User: How can an antibody grip a surface that mixes acidic and basic side chains with exposed hydrophobic ones? The target is a resolvase/invertase-type recombinase catalytic domain-containing protein from Streptomycetaceae.

Target sequence: MNHKTSVAYGYMRVFCDVTSQQVLAMEARIHRFAQVERLQLVSIYNEFVNGDQSVFNDLVTEVKRASAEVVIVPSLRHFSRNGLLQSLMLSRLEDAAGVEVLTLKEDGADREVPQ

Starting Fv: VH: EVKLDETGGGLVQPGRPMKLSCVASGFDFNNYRMNWVRQSPEKGLEWVAQIFSFDGEVETYYSDSVKGRFTISRDDSKSSVYLQMNNLRAEDMGIYYCTSQTYLKTYWGQGTLVTVSA VL: DVVMTQTPLSLPVSLGDQASISCRSSQSLLHSNGNRRLHWYLQKPGQSPKLLIYKVSNRFSGVPDRFSGSGSGTDFTLKISRVEAEDLGVYFCSQHLRSSSTFGGGTKLEIK

Here is the predicted structure of the unmutated complex.
Amino acid sequence: MNHKTSVAYGYMRVFCDVTSQQVLAMEARIHRFAQVERLQLVSIYNEFVNGDQSVFNDLVTEVKRASAEVVIVPSLRHFSRNGLLQSLMLSRLEDAAGVEVLTLKEDGADREVPQ
Amino acid sequence: EVKLDETGGGLVQPGRPMKLSCVASGFDFNNYRMNWVRQSPEKGLEWVAQIFSFDGEVETYYSDSVKGRFTISRDDSKSSVYLQMNNLRAEDMGIYYCTSQTYLKTYWGQGTLVTVSA
Amino acid sequence: DVVMTQTPLSLPVSLGDQASISCRSSQSLLHSNGNRRLHWYLQKPGQSPKLLIYKVSNRFSGVPDRFSGSGSGTDFTLKISRVEAEDLGVYFCSQHLRSSSTFGGGTKLEIK
Repeated sequence: MNHKTSVAYGYMRVFCDVTSQQVLAMEARIHRFAQVERLQLVSIYNEFVNGDQSVFNDLVTEVKRASAEVVIVPSLRHFSRNGLLQSLMLSRLEDAAGVEVLTLKEDGADREVPQ
Repeated sequence: EVKLDETGGGLVQPGRPMKLSCVASGFDFNNYRMNWVRQSPEKGLEWVAQIFSFDGEVETYYSDSVKGRFTISRDDSKSSVYLQMNNLRAEDMGIYYCTSQTYLKTYWGQGTLVTVSA
Repeated sequence: DVVMTQTPLSLPVSLGDQASISCRSSQSLLHSNGNRRLHWYLQKPGQSPKLLIYKVSNRFSGVPDRFSGSGSGTDFTLKISRVEAEDLGVYFCSQHLRSSSTFGGGTKLEIK
């Protein structure tokens, strides 16, 4: 019996002050996250040009074509630091492409038991 | 094959503590999201607590009904998850399931019965 | 917290009938990381719950195509097109967020 595995893609923006070693480390984190969540990670899309969305646009096209279920990003700032643009990019993935966006860390996570 | 084995249930008086254990086998335990879920005739299924370890950090989460009384913990060397339950109440009675959760798939143990009675 | 309300609580049917079970959430499940994790489970007597439908409408591996899920926002439905004896049990809807989970109260499907 074939086990269905959710298809995932990664997306990250490479900021101008980030070293090659830091890029590889972040990609490794995305791979580990996909492994833990039992996702089939197809590819990680890297956006190198500041303010550019050309790689993001290619990602949106590819996830629609492949009927992907998940896009993994390190944090939402990798879309944009501008709140309005960030929300629009998130909507293009979640609402228009039907993809769920997952971040490596969840804001407001409780790391200790409250008394 | 994934297997989750809960132990530690039984009869306990109100106000007393009890500790549940869950041993996981058949998969890599270290990075899985683990939960306790309880079931009673009155409330049905009720999520209790979650523990997840990723990238050297441990995250824990609790339902409001158990915050401050219950503590979830893990020991990766023993492939185990624990639920320390303090100050047990009648409403805590039920079958406690250990679960292993990924984005899509949830594995359930057989459950261990916790009875809270004077 | 999100509250999940299921109706009916009990659903007696004859074999071969269509069955429909409703689940309503207290908050919209659209447009968030957690709202696409509405799932349906079947629990048979003496067993732990088993996943049937994930992310509203996707059948889990090995689940017959007579099961279908639909809905959006706050209203979700599980349908069984032709009930078989093996479908008996208690059906739960659930929402699993990354940091929490909630379950509906359950619907007992029984043969009259």

Reply: It must complement the charges while covering the nonpolar patches. All structures and binding effects here are predicted, not measured. H: and L: mark the antibody's heavy and light chains, each numbered sequentially; unprefixed residues are the target's.

User: If H:Lys105→Ser/L:Ser32→Asn/L:Arg98→Lys were the only difference from the start, would binding remain the same?

Reply: H:Lys105 has no lasting contact and L:Ser32 grazes Glu94. L:Arg98, in CDR-L3, touches Phe33, pairs with Glu106 and hydrogen-bonds to the Thr103 and Leu104 backbone. No, predicted binding falls sharply, with no reliable pose. Lysine may not reproduce arginine's hydrogen bonds, though its effect isn't isolated.

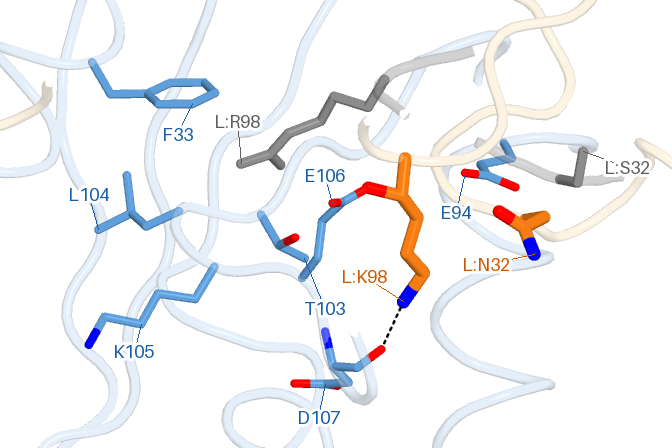
L:Arg98→Lys and L:Ser32→Asn near Phe33, Glu94 and Glu106, with old side chains gray, new ones orange and target residues blue. The close-ups each come from a single predicted structure, whose polar contacts are dashed; the text counts only contacts that most of the models share.

User: Where does H:Tyr32→Ser/H:Tyr103→Ser/L:Asn33→Phe stand?

Reply: H:Tyr32 brushes Val36, and L:Asn33 skims Glu94, Glu100 and Val101. H:Tyr103, in CDR-H3, nestles among Ser6, Leu39, Val70 and Leu102, hydrogen-bonding to Glu100 and, through backbone, Glu37. The variant is predicted far behind the start, without a dependable pose. Serine probably leaves that largely hydrophobic pocket empty.

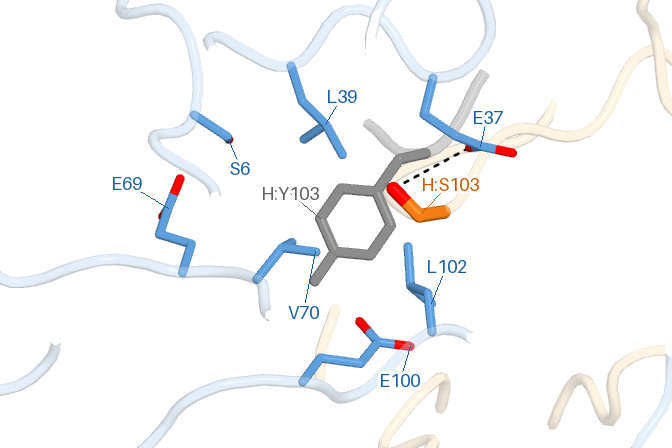
H:Tyr103→Ser beside Leu39, Val70 and Glu100.

User: Does H:Tyr103→Ser/L:Arg36→Leu/L:Ser61→Thr strengthen, weaken or preserve binding?

Reply: Besides the pocket tyrosine, this replaces L:Arg36, which hydrogen-bonds to Glu94's backbone, and L:Ser61, which skims the target's N-terminus. It greatly weakens predicted binding, and the pose is again uncertain. Losing the tyrosine is the shared, likely cause.

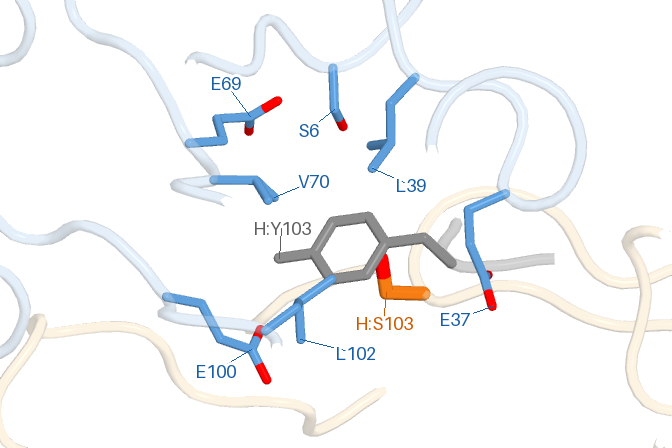
H:Tyr103→Ser laid onto the earlier pose, near Leu39, Val70 and Glu100.

User: H:Thr102→Asp/L:His31→Asn/L:Arg98→Gln would impair recognition. True?

Reply: H:Thr102 rests against Glu37 and Arg38, L:His31 hydrogen-bonds to Asp95, and L:Arg98 pairs with Glu106. Not true; predicted recognition improves, making this the current lead. H:Asp102 adds a salt bridge to Arg38, and H:Phe52 meets Phe33. L:Gln98 touches Leu102 and keeps the Thr103 backbone bond. These gains may outweigh the lost Asp95 bond and Glu106 pairing.

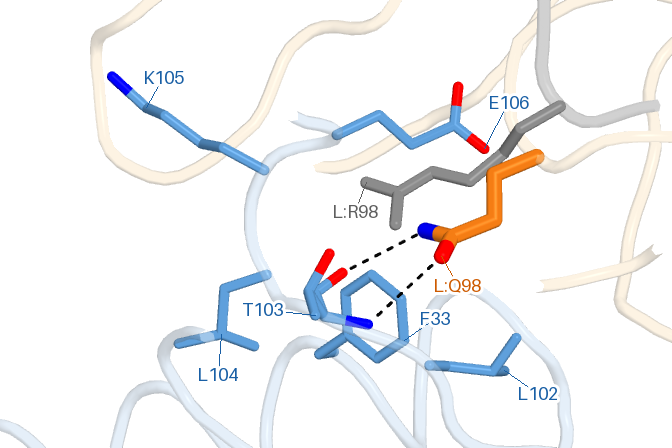
L:Arg98→Gln near Leu102, Thr103 and Glu106.

User: Would H:Asp102→Thr/L:Leu97→Gly/L:Ser101→Gln leave the current lead's binding unchanged?

Reply: Only H:Asp102, paired with Arg38, has persistent contacts. No, predicted binding decreases. H:Tyr32 gains a hydrogen bond to Arg38, but the salt bridge and H:Tyr103's backbone bond to Glu37 disappear, plausibly costing more.

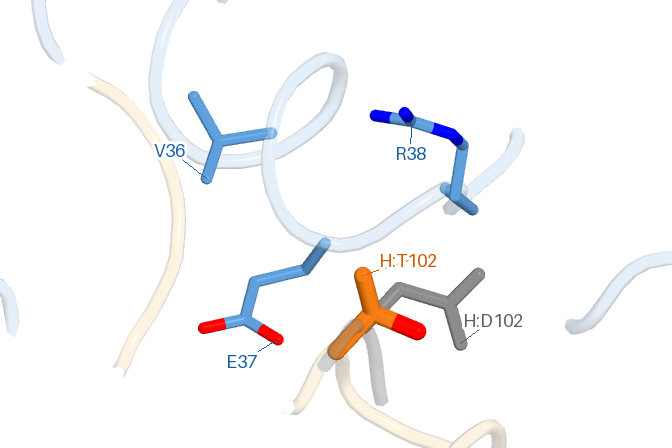
H:Asp102→Thr beside Glu37 and Arg38.

User: Where does H:Glu59→Asp/L:Phe60→Leu stand?

Reply: H:Glu59, in CDR-H2, forms a salt bridge with Arg111; L:Phe60, in CDR-L2, lies against His3. The variant is predicted ahead and becomes the current lead. H:Asp59 merely grazes Lys105, L:Leu60 still meets His3, and H:Lys105 gains a hydrogen bond to His3. That bond may help, but the contacts don't clearly explain the gain.

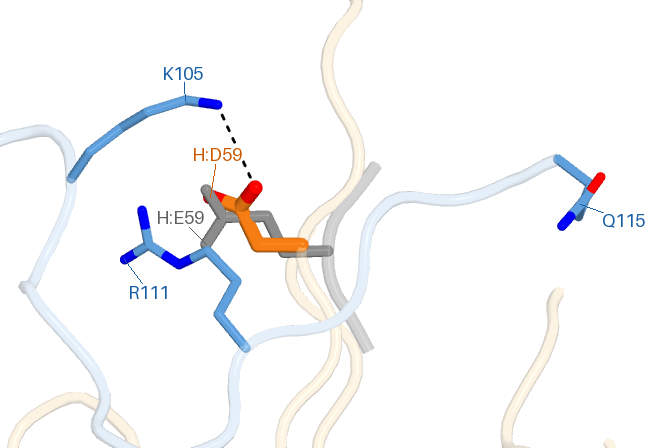
H:Glu59→Asp near Lys105 and Arg111.

User: What is your estimate for H:Asp102→Thr/H:Lys105→Phe/L:Gly34→Asn?

Reply: H:Asp102 holds Arg38, H:Lys105 holds His3, and L:Gly34 has no regular partner. Binding weakens greatly, by this estimate. Threonine still touches Glu37 and Arg38, while the other newcomers find no lasting contact. The salt bridge, His3 bond and H:Tyr103's backbone bond to Glu37 all go, perhaps loosening CDR-H3.

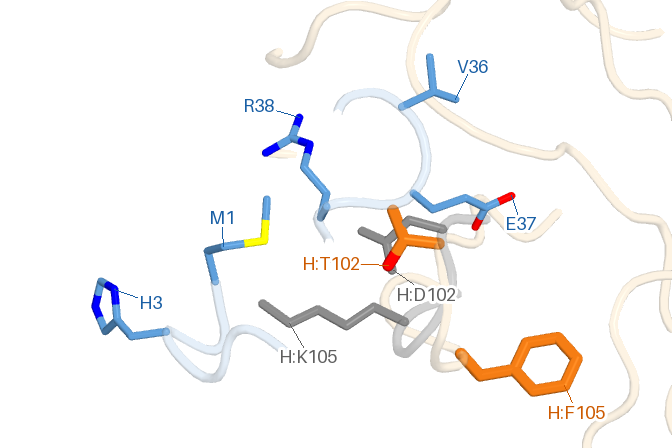
H:Asp102→Thr and H:Lys105→Phe near His3, Glu37 and Arg38.

User: L:Leu97→Arg/L:Gln98→Asn would impair recognition. True?

Reply: L:Leu97 stays clear of the target, while L:Gln98 engages Leu102 and Thr103's backbone. True, predicted recognition suffers, despite new heavy-chain contacts with Arg38. L:Arg97 finds no partner and L:Asn98 touches Glu106 instead, probably too short to reach that backbone.

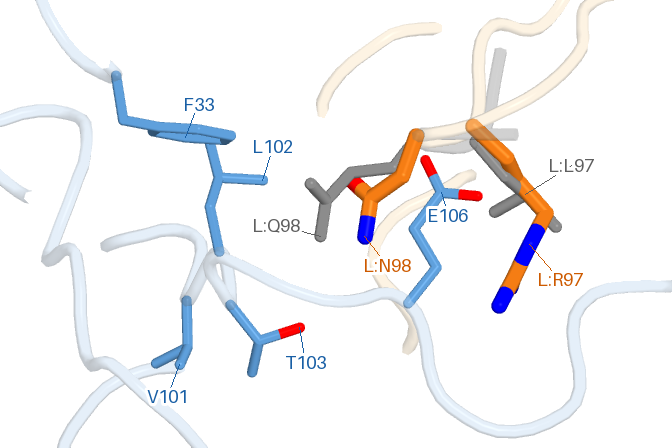
L:Gln98→Asn and L:Leu97→Arg near Leu102, Thr103 and Glu106.

User: Would binding stay the same with H:Asp102→Glu/L:Leu30→Pro?

Reply: H:Asp102 pairs with Arg38; L:Leu30 brushes Glu94. No, predicted binding drops. H:Glu102 touches Arg38 without a salt bridge, L:Pro30 loses touch, and the His3 bond goes, although L:Arg36 now pairs with Glu94. The longer acid may place its charge poorly.

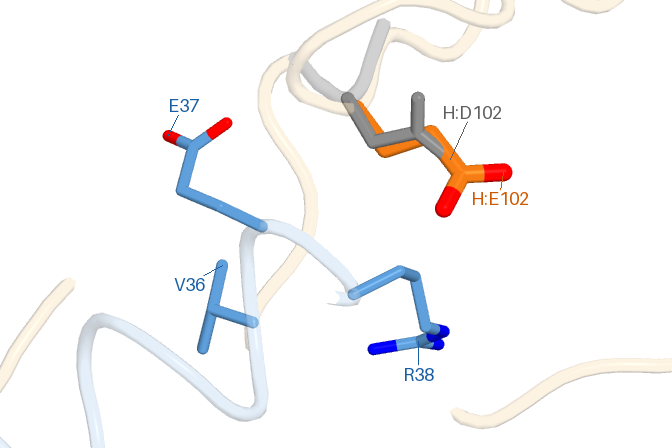
H:Asp102→Glu beside Glu37 and Arg38.

User: Where does H:Asp102→Thr/H:Lys105→Phe/L:Leu97→Gly stand?

Reply: The heavy-chain residues hold Arg38 and His3, while L:Leu97 sits outside the interface. It is predicted far behind the current lead, with no trustworthy pose. Removing those polar links may hurt, and glycine could loosen CDR-L3.

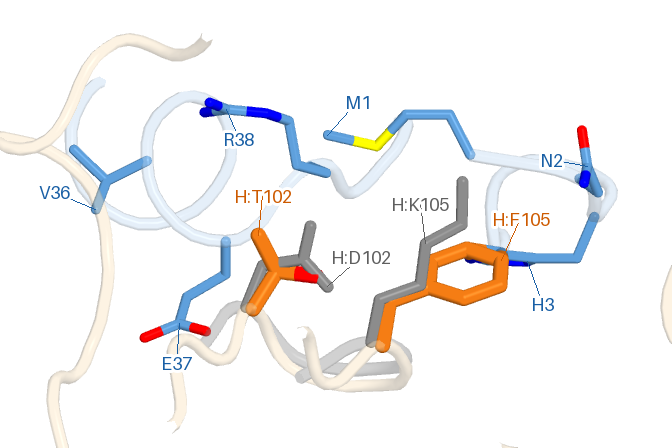
H:Asp102→Thr and H:Lys105→Phe near His3 and Arg38.

User: Does H:Asp59→Glu/H:Asp102→Thr/L:Gln98→Arg strengthen, weaken or preserve binding?

Reply: These residues graze Lys105, pair with Arg38 and bond to Thr103, respectively. Predicted binding weakens greatly, and the pose is unresolved. Each replacement restores a starting residue, suggesting that their value depends on their surroundings.

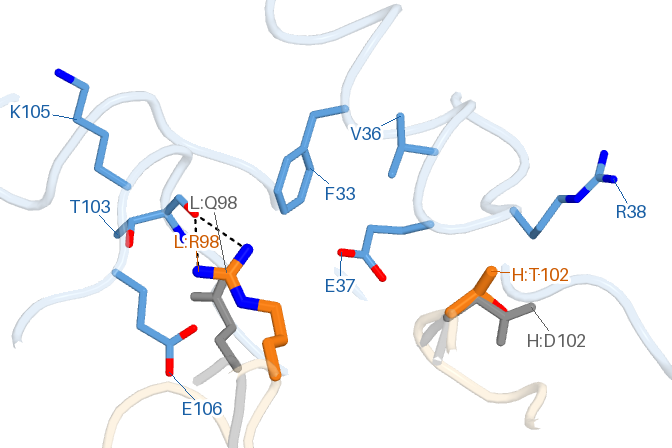
L:Gln98→Arg and H:Asp102→Thr near Arg38, Thr103 and Glu106.

User: H:Phe54→Gln/H:Tyr107→Trp would impair recognition. True?

Reply: H:Phe54, in CDR-H2, covers Arg32, Phe33, Val36 and Leu104; H:Tyr107 has no consistent contact. True, predicted recognition is severely impaired, leaving no convincing pose. Polar glutamine probably suits that greasy patch poorly, though the bulkier tryptophan could contribute.

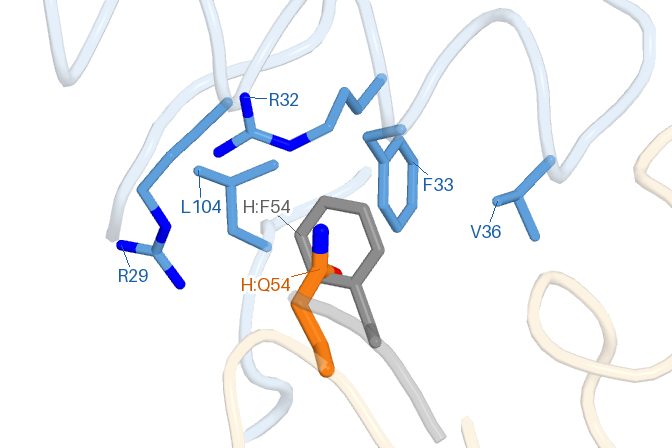
H:Phe54→Gln laid onto the earlier pose, near Phe33, Val36 and Leu104.

User: Would L:Asn31→His/L:Gln98→Thr leave binding unchanged?

Reply: L:Asn31, in CDR-L1, skims Glu94, Asp95, Gly98 and Val99; L:Gln98 engages Leu102 and Thr103. No, predicted binding decreases. L:His31 reaches Leu90 and L:Thr98 hydrogen-bonds to Glu106. As with asparagine, a short residue at L:98 misses Thr103's backbone, a likely cost.

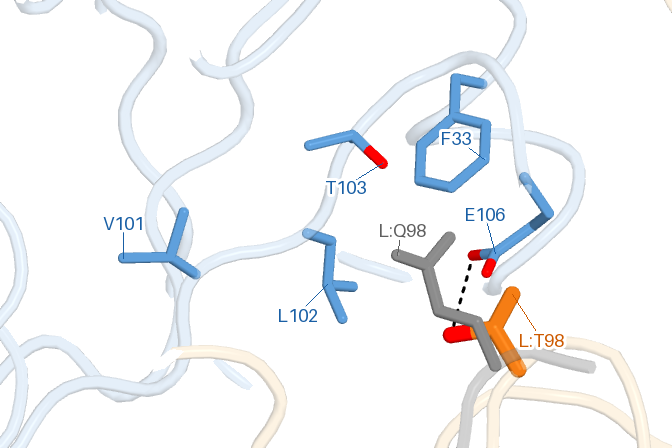
L:Gln98→Thr near Leu102, Thr103 and Glu106.

User: Where does H:Asn31→Glu/L:Asn31→Thr/L:Leu97→Val stand?

Reply: H:Asn31 brushes Val36, L:Asn31 skims the Glu94 region, and L:Leu97 has no partner. It is predicted far behind. The replacements make similarly faint contacts, and H:Lys105 loses its His3 bond, which hardly explains so large a fall.

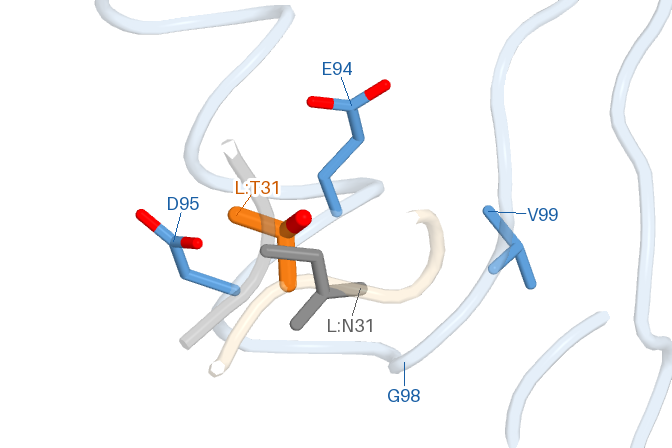
L:Asn31→Thr near Glu94 and Asp95.

User: What is your estimate for H:Asn31→Pro/H:Lys105→Phe?

Reply: H:Asn31 grazes Val36, and H:Lys105 hydrogen-bonds to His3. Binding is roughly preserved, by this estimate, so the current lead stays. Proline loses touch, while phenylalanine leans on His3, perhaps making up for the hydrogen bond.

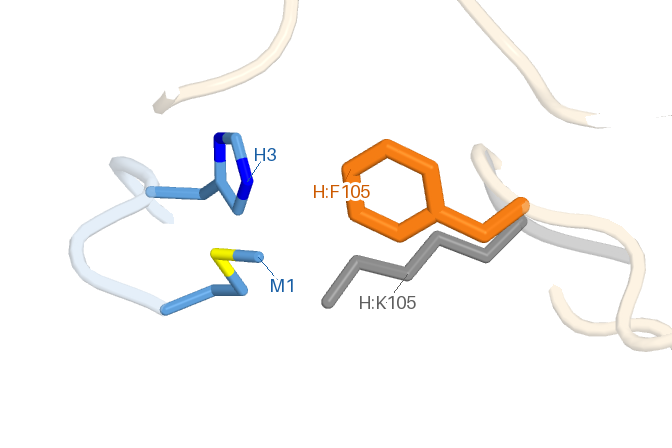
H:Lys105→Phe near Met1 and His3.

User: L:Asn31→Tyr/L:Gln98→Arg would impair recognition. True?

Reply: L:Asn31 lightly touches the Glu94 region, and L:Gln98 engages Leu102 and Thr103. True, predicted recognition declines. Arginine keeps the Thr103 bond and regains Phe33 and the Glu106 salt bridge, but leaves Leu102. Tyrosine finds no partner, and the His3 bond goes. Apparently an extra salt bridge need not offset such losses.

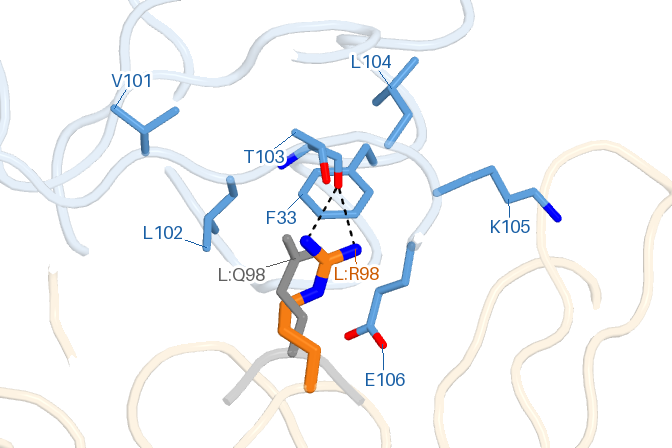
L:Gln98→Arg near Phe33, Thr103 and Glu106.

User: Would binding remain the same with H:Tyr32→Ser/H:Asp102→Thr/H:Lys105→Phe?

Reply: H:Tyr32, in CDR-H1, brushes Val36 and Arg38, H:Asp102 pairs with Arg38, and H:Lys105 bonds to His3. No, predicted binding increases, making this the current lead. H:Phe105, H:Leu104 and L:Tyr54 now gather against Lys4, and H:Tyr107 meets Arg38, although the Arg38 salt bridge and H:Tyr103's Leu102 contact are lost. The same threonine and phenylalanine fared badly in earlier rounds that kept H:Tyr32, so the small serine may let CDR-H3 settle differently. Those rounds also changed the light chain, so this remains an inference.

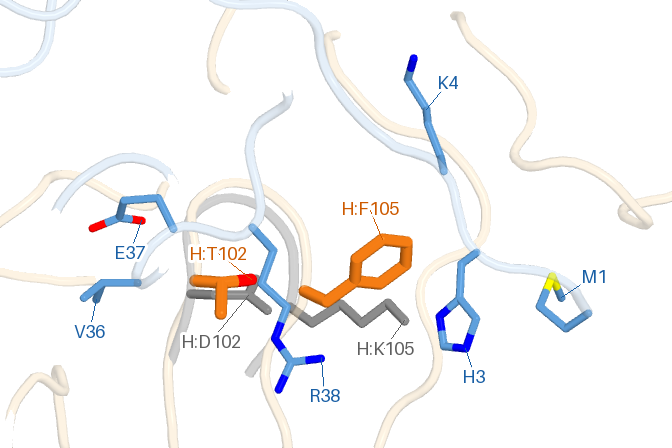
H:Asp102→Thr and H:Lys105→Phe near Lys4, Glu37 and Arg38.

User: Which design is best overall?

Reply: That one, predicted to bind far better than the start, with a confident interface. It carries H:Tyr32→Ser/H:Glu59→Asp/H:Lys105→Phe/L:His31→Asn/L:Phe60→Leu/L:Arg98→Gln, with H:Thr102 restored.

Its sequence: VH: EVKLDETGGGLVQPGRPMKLSCVASGFDFNNSRMNWVRQSPEKGLEWVAQIFSFDGEVDTYYSDSVKGRFTISRDDSKSSVYLQMNNLRAEDMGIYYCTSQTYLFTYWGQGTLVTVSA VL: DVVMTQTPLSLPVSLGDQASISCRSSQSLLNSNGNRRLHWYLQKPGQSPKLLIYKVSNRLSGVPDRFSGSGSGTDFTLKISRVEAEDLGVYFCSQHLQSSSTFGGGTKLEIK

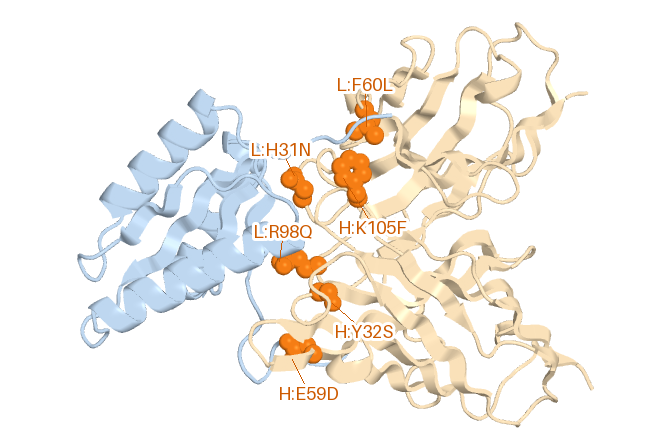
The whole final complex, target pale blue and binder pale orange, with side chains that differ from the start as orange spheres.

User: What does this target want from a binder?

Reply: The predictions favor aromatic anchors: H:Tyr103 between Leu39 and Val70, bonded to Glu37 and Glu100, and H:Phe54 over Phe33, Val36 and Leu104, supported by H:Phe52.

Around them, they favor complementary charges. H:Asp55 faces Arg29 and Arg32, while H:Glu57 and H:Asp59 pair with Lys105 and Arg111 in the best design. H:Arg33, L:Arg37 and L:Lys55 meet Glu37, Glu100 and Glu69, respectively.

At L:98 they favor glutamine, long enough to reach Thr103's backbone while touching Leu102. Near Arg38, aspartate at H:102 is favored in the earlier leads, but threonine works alongside H:Ser32 and H:Phe105, with hydrophobic side chains against Lys4.

They argue against small or polar substitutes for the aromatic anchors, shortening L:98, and judging a replacement by its salt bridges alone. Since replacements always came in groups, each individual preference is tentative.